Side chains at the interface of a CspG minibinder

The target is cold shock-like protein CspG.

Target sequence: MNNGTVKWFNSEKGFGFITNDNGSDDVFVHFSAIVSEGYKSLNEGDKVTFDTEQDPKNSRKLRAANVRVA

Starting binder sequence: GPPLNENEFGLSKDEILIVKGAADFLFDEFGPSGEQYDELYRFIARLYRREGKGISPVEFDKRFRKRMKRFVRKLIEEAAANQ

Backbone model:
């Protein structure tokens, strides 16, 4: 589990980037990774908790999973 | 082709995230093959460098969405034509 801050999020298309608070690489987030009962969007500056995962078929490094607004 | 170097285009860290965000989204949304990601990144990076400097991630997507989608469609069509 990681703590991060939303750097930017395009709410129209549902994607953005989270700055990892531990100083590691910024992490791509797609809206489908957001755990929410009422809405799946983020705002610049939101504090979040998240996991990281990698697609075995994609040479991409990491993307956010289980993203929750703190 | 040569390995992707994200810094090849002289973009700042923040600008690289704009390009990566667009590439990652389109790759995930439309599903070109994994080998095509580097070509998609390079297309978007050149587009950003040439025409997108100084605009926000939202504005970049809005202004160039048709062009980026057209390029993704071209990549998919090229893969299919290689039969």
């Amino acid at each position: 589990m990681n703590n991060g801050t939303v750097k930017w999020f395009n709410s129209e298309k549902g994607f953005g980037f989270i700055t990892n608070d531990n100083g590691s690489d910024d992490v791509f987030v797609h809206f489908s990774a957001i755990v929410s009962e009422g809405y799946k969007s983020l705002n610049e500056g939101d504090k979040v908790t998240f996991d990281t995962e990698q697609d075995p078929k994609n040479s991409r490094k990491l993307r956010a999973a289980n993203v929750r607004v703190a | 082709g040569p390995p992707l170097n994200e810094n090849e285009f002289g973009l700042s860290k923040d600008e690289i995230l704009i390009v990566k965000g667009a590439a990652d989204f389109l790759f995930d949304e439309f599903g070109p093959s994994g080998e095509q990601y580097d070509e998609l990144y390079r297309f978007i990076a050149r587009l950003y460098r040439r025409e997108g400097k100084g605009i926000s991630p939202v504005e970049f997507d809005k202004r160039f969405r048709k062009r980026m989608k057209r390029f993704v469609r071209k990549l998919i069509e090229e893969a299919a034509a290689n039969q």

All structures and binding effects described here come from computation, and it would take experiments to confirm them.

What happens when P57T replaces a proline in the binder's third helix? Computed binding goes down sharply. The proline rests against target W8, whereas the threonine variant cannot be placed reliably on the target. A rigid, nonpolar ring probably suits the tryptophan better than a branched, polar side chain. The starting design remains the template, the best design so far, on which each variant is built.

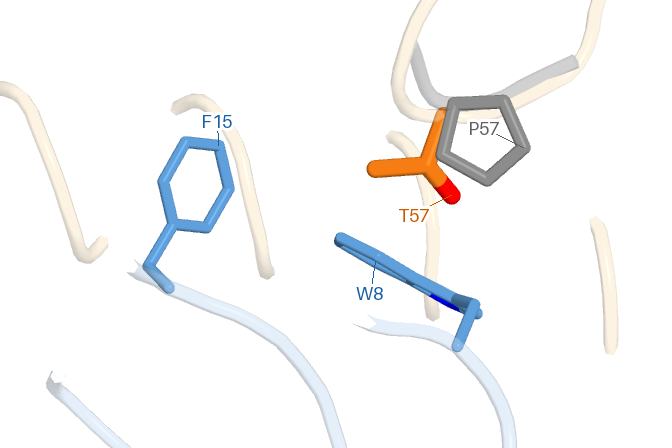
P57T laid onto the earlier design's pose near target W8 and F15, with the old side chain gray, the new one orange and target residues blue. Each close-up shows one of several predicted models, with close polar atoms joined by dashes; the description keeps to bonds found in a majority of the models.

How does D61F fare, one turn along that helix? It brings a predicted gain and joins the template. The aspartate lies against target K13; phenylalanine keeps that contact and also reaches target F15. The ring plausibly buries more nonpolar surface, outweighing the loss of a salt bridge between binder R65 and target E12.

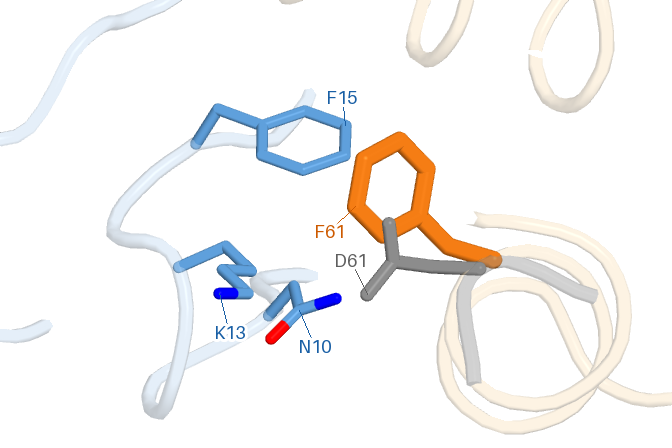
D61F with target N10, K13 and F15.

What about R65E, a charge reversal another turn along? Computed binding goes up, and the mutation is kept. Arginine places a positive charge beside target K13, while glutamate forms a salt bridge with it. Turning repulsion into attraction is the likely benefit, even though binder K69 now sits near the same lysine.

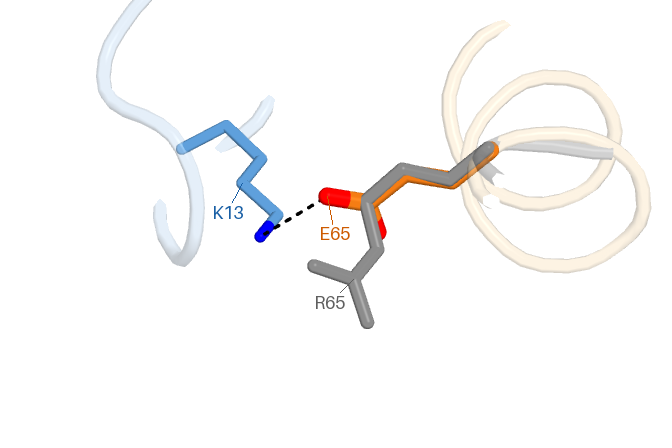
R65E with target K13.

Does G34E, in the second helix, make a difference? Computed binding holds steady, so the template keeps its glycine. That residue only grazes target R60, whereas glutamate meets target N58 and makes hydrogen bonds involving backbone atoms with S59 and R60. Such exposed bonds may do little more than replace bonds to water.

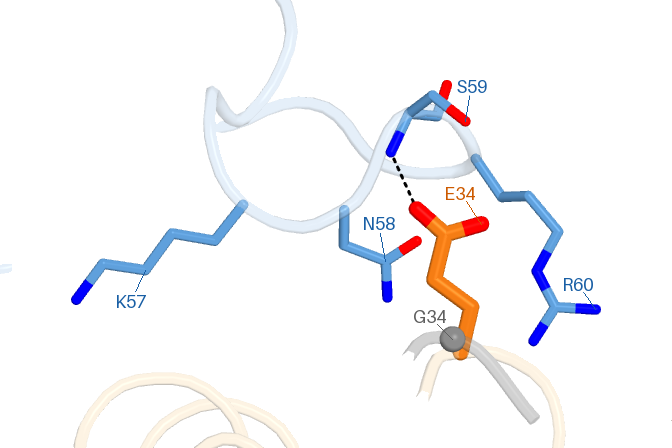
G34E with target K57, N58, S59 and R60.

What does D24M do in the first helix? It is predicted to be advantageous and enters the template. Both side chains contact target F28, but flexible, nonpolar methionine is presumably a better neighbour for an aromatic ring than a carboxylate, which is costly to shield from water. Binder K20 also ceases to lie near the like charge of target K61.

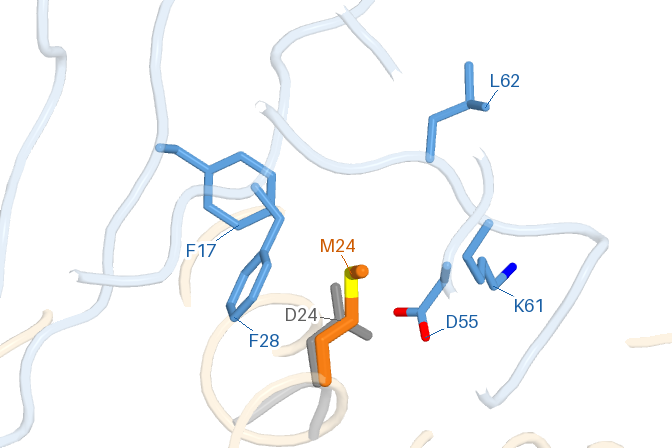
D24M with target F17, F28, D55, K61 and L62.

And if F25Y adds a hydroxyl to the next residue? The mutation is predicted to be tolerated, with no gain to carry forward. Tyrosine preserves the phenylalanine's contacts with target K13 and F15 but loses the one with H30, which suggests that the histidine contact contributes little.

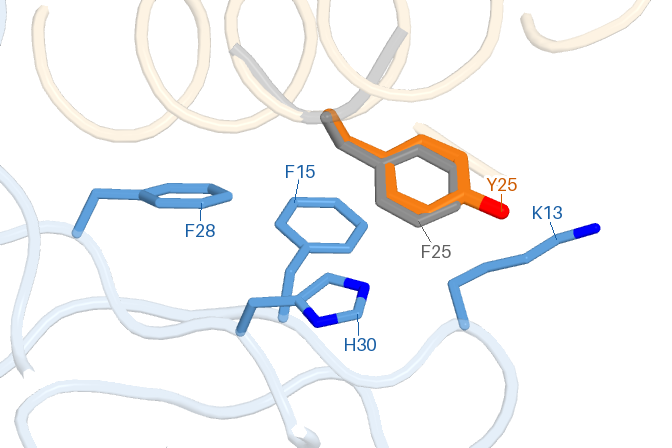
F25Y with target K13, F15, F28 and H30.

What follows from pairing L17F and D28I in the first helix? The result is a large predicted loss, and neither is kept. Binder L17 fits against target K7, F17 and D26, of which phenylalanine retains only F17. Isoleucine at binder position 28 reaches target F28 and removes a charge near D55, but gives up a salt bridge to R63 and a backbone hydrogen bond to K57. This pair alone cannot tell us which mutation is responsible.

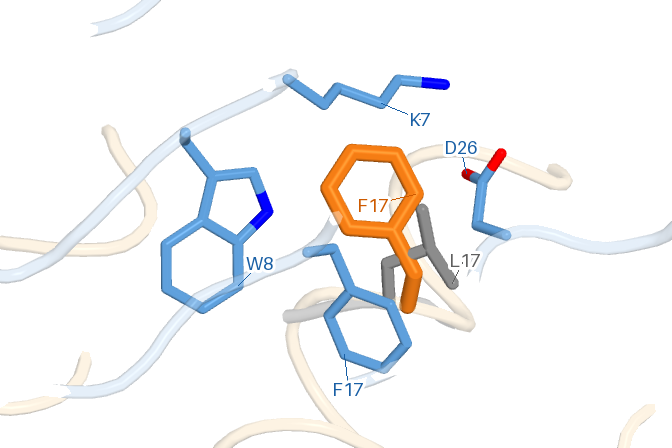
L17F with target K7, W8, F17 and D26.

What, then, does L17F do alone? Computed binding again falls steeply, so this mutation is enough to cause a large loss. The new ring touches target F17, D25 and D26 but loses K7, and binder D14 ends up near the like charge of target D26. The site seems to fit leucine better than a broad, flat ring. Leucine stays, and the separate effect of D28I remains unknown.

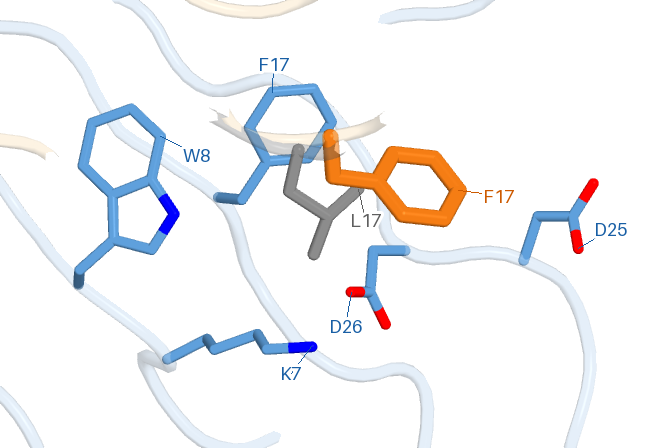
L17F with target K7, W8, F17, D25 and D26.

How do L17M and F25W behave together? They are predicted to be damaging, and the template stands. Methionine keeps the leucine's partners, target K7, F17 and D26. Tryptophan stays against target K13 and F15, losing H30 but adding a hydrogen bond to the K13 backbone. These contacts do not readily explain the loss or assign it to either mutation.

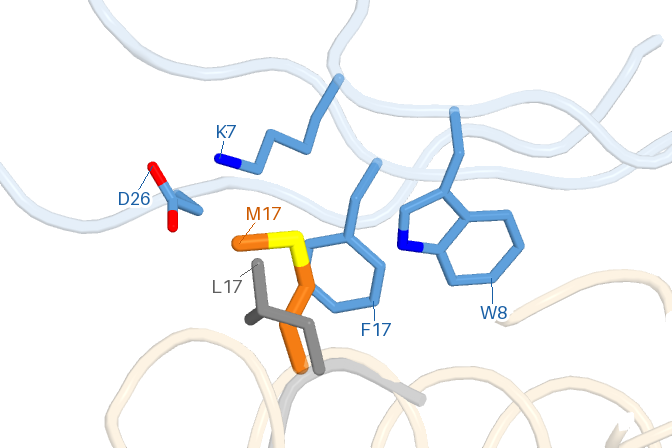
L17M with target K7, W8, F17 and D26.

What if A22I enlarges a small residue in the first helix? Computed binding goes down, so alanine stays. Isoleucine makes fuller contact with target F15, which alanine only brushes, and binder D14 and I18 settle against target K7 and W8, respectively. Yet binder L17 loses target K7, and binder F25 loses target K13. The extra bulk may shift how the helix sits.

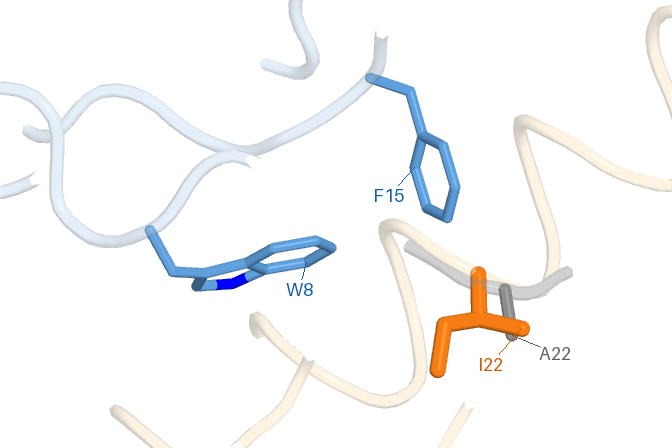
A22I with target W8 and F15.

Does F27L, farther along the helix, change the picture? There is no appreciable predicted change, and the mutation is left out. Phenylalanine and leucine both merely skim target K57, so the aromatic ring appears to supply little at this edge of the interface.

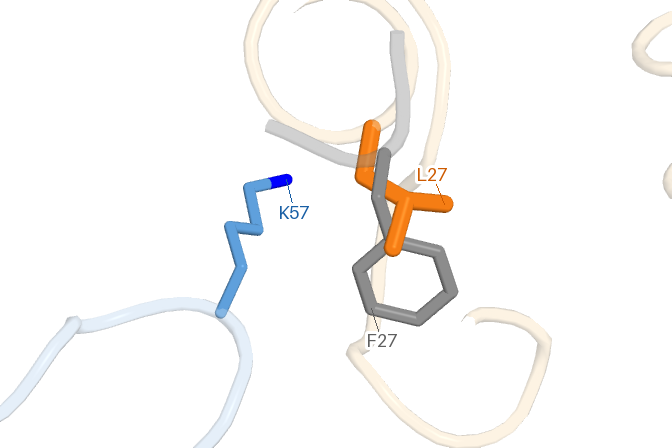
F27L with target K57.

How does the first helix take an aromatic ring through A22F? A large predicted loss follows, and the template is unchanged. Where alanine hardly reaches target F15, phenylalanine presses against both W8 and F15, but binder L17 again loses target K7. Together with A22I, this suggests that position 22 has little room, and that contacts added here come at the expense of the surrounding fit.

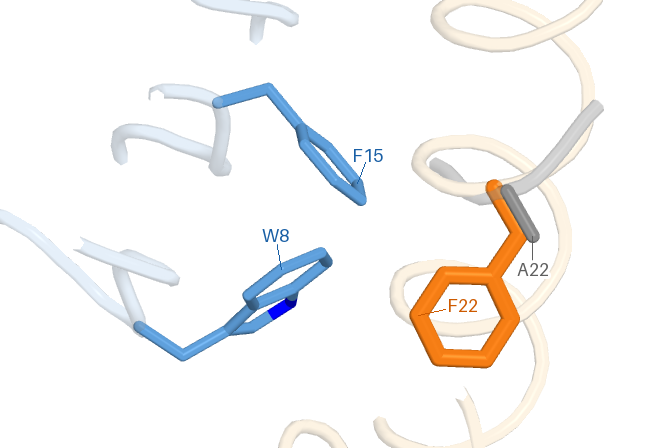
A22F with target W8 and F15.

What happens when F25Q and F27Q make two first-helix residues polar? Computed binding stays about level, and neither is adopted. Binder Q25 still lies against target F15, exchanging the ring's contacts with K13 and H30 for a hydrogen bond to the K13 backbone. Binder Q27 makes fuller contact with target K57. Neither position seems to require a ring, although opposing effects could be cancelling.

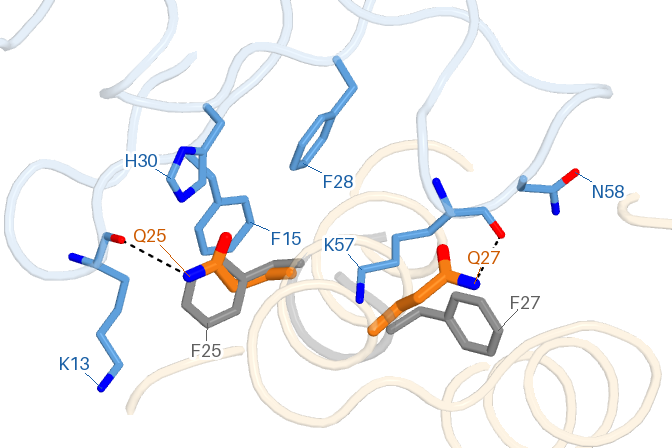
F25Q and F27Q with target K13, F15, F28, H30, K57 and N58.

And F25T in the first helix with P57V in the third? The combination is predicted to be severely damaging and is set aside. Threonine keeps target F15 but loses K13 and H30. Valine still meets target W8, as proline does, while neighbouring binder V58 loses target N10. The outcome fits the preference for proline suggested by P57T, but the short threonine at position 25 could also contribute.

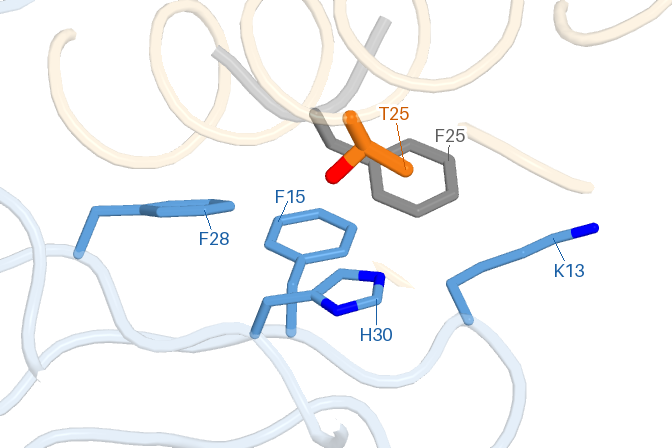
F25T with target K13, F15, F28 and H30.

What comes of adding a hydroxyl with F27Y? It is predicted to be tolerated and leaves the template as it is. A glancing contact with target K57 gives way to contact with N58. As with leucine, the level outcome points to a permissive position.

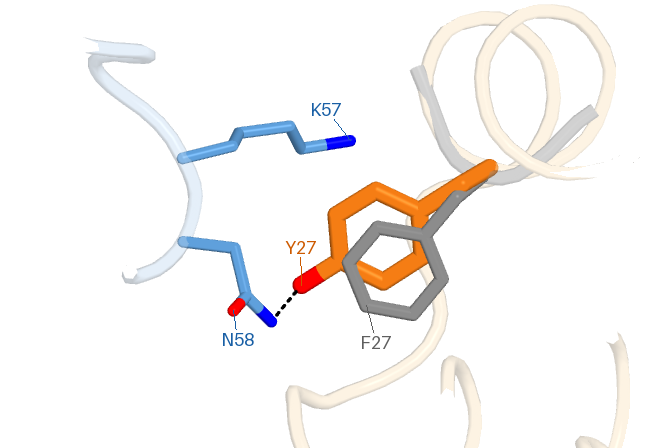
F27Y with target K57 and N58.

What if G21M puts a side chain in the middle of the first helix? Computed binding drops steeply, and glycine is retained. Glycine lies just within reach of target W8, F15, F17 and F28, while the methionine variant yields no dependable bound structure. Having no side chain probably lets the helix lie close to this aromatic surface, and methionine would wedge the two apart.

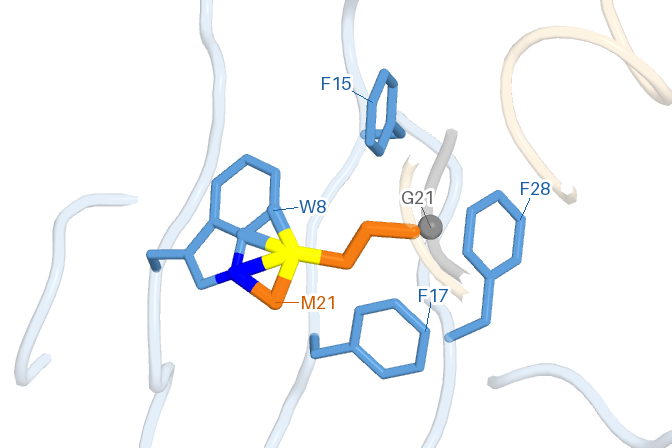
G21M with target W8, F15, F17 and F28.

How does F27S fare alongside P32L, in the loop after the first helix? The pair gives a predicted gain and becomes the template. Binder position 27 trades a faint contact with target K57 for an equally faint one with K61. Leucine at position 32 just reaches target K57, where proline has no steady partner. Such light contacts do not explain the gain; altered loop flexibility is possible, but neither mutation can be credited alone.

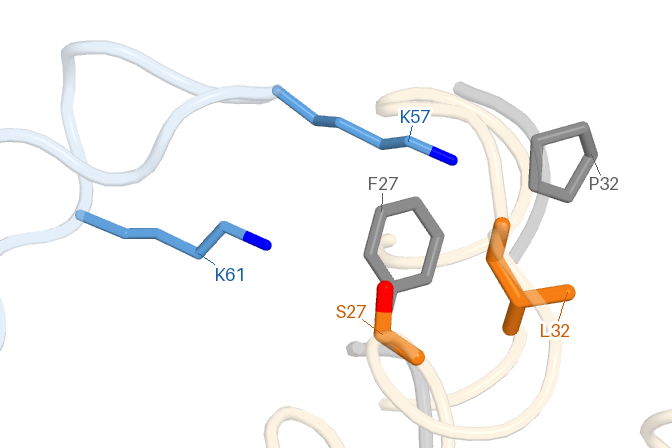
F27S and P32L with target K57 and K61.

The best design overall carries D24M, F27S, P32L, D61F and R65E. Its computed binding is far better than that of the starting design, and its interface is predicted with confidence.

Final binder sequence: GPPLNENEFGLSKDEILIVKGAAMFLSDEFGLSGEQYDELYRFIARLYRREGKGISPVEFFKRFEKRMKRFVRKLIEEAAANQ

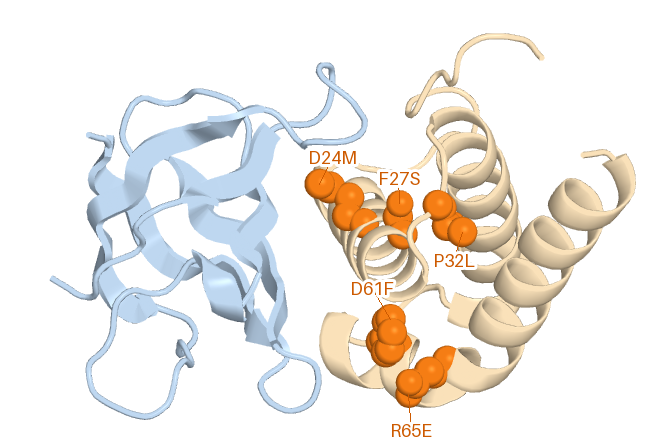
The final complex, with the target pale blue, the binder pale orange and side chains that differ from the start as orange spheres.

What does CspG want from a binder? The predictions favor nonpolar cover for the aromatic residues on its strands: binder L17 against target F17, M24 against target F28, P57 against target W8, and F61 against target F15 and K13. Binder position 25 also covers target F15, with phenylalanine or tyrosine, or with glutamine when paired with F27Q. Around this patch the models favor opposite charges, with binder E65 meeting target K13. Binder D14 and D28 likewise pair with target K7 and R63, though neither is tested alone.

The predictions also favor keeping binder G21 and A22 small, and taking S27 and L32 together, while position 27 otherwise accepts varied side chains. They argue against bulk at binder positions 21 and 22, phenylalanine at 17, replacing the proline at 57, aspartate at 24 or 61, and a positive charge at 65.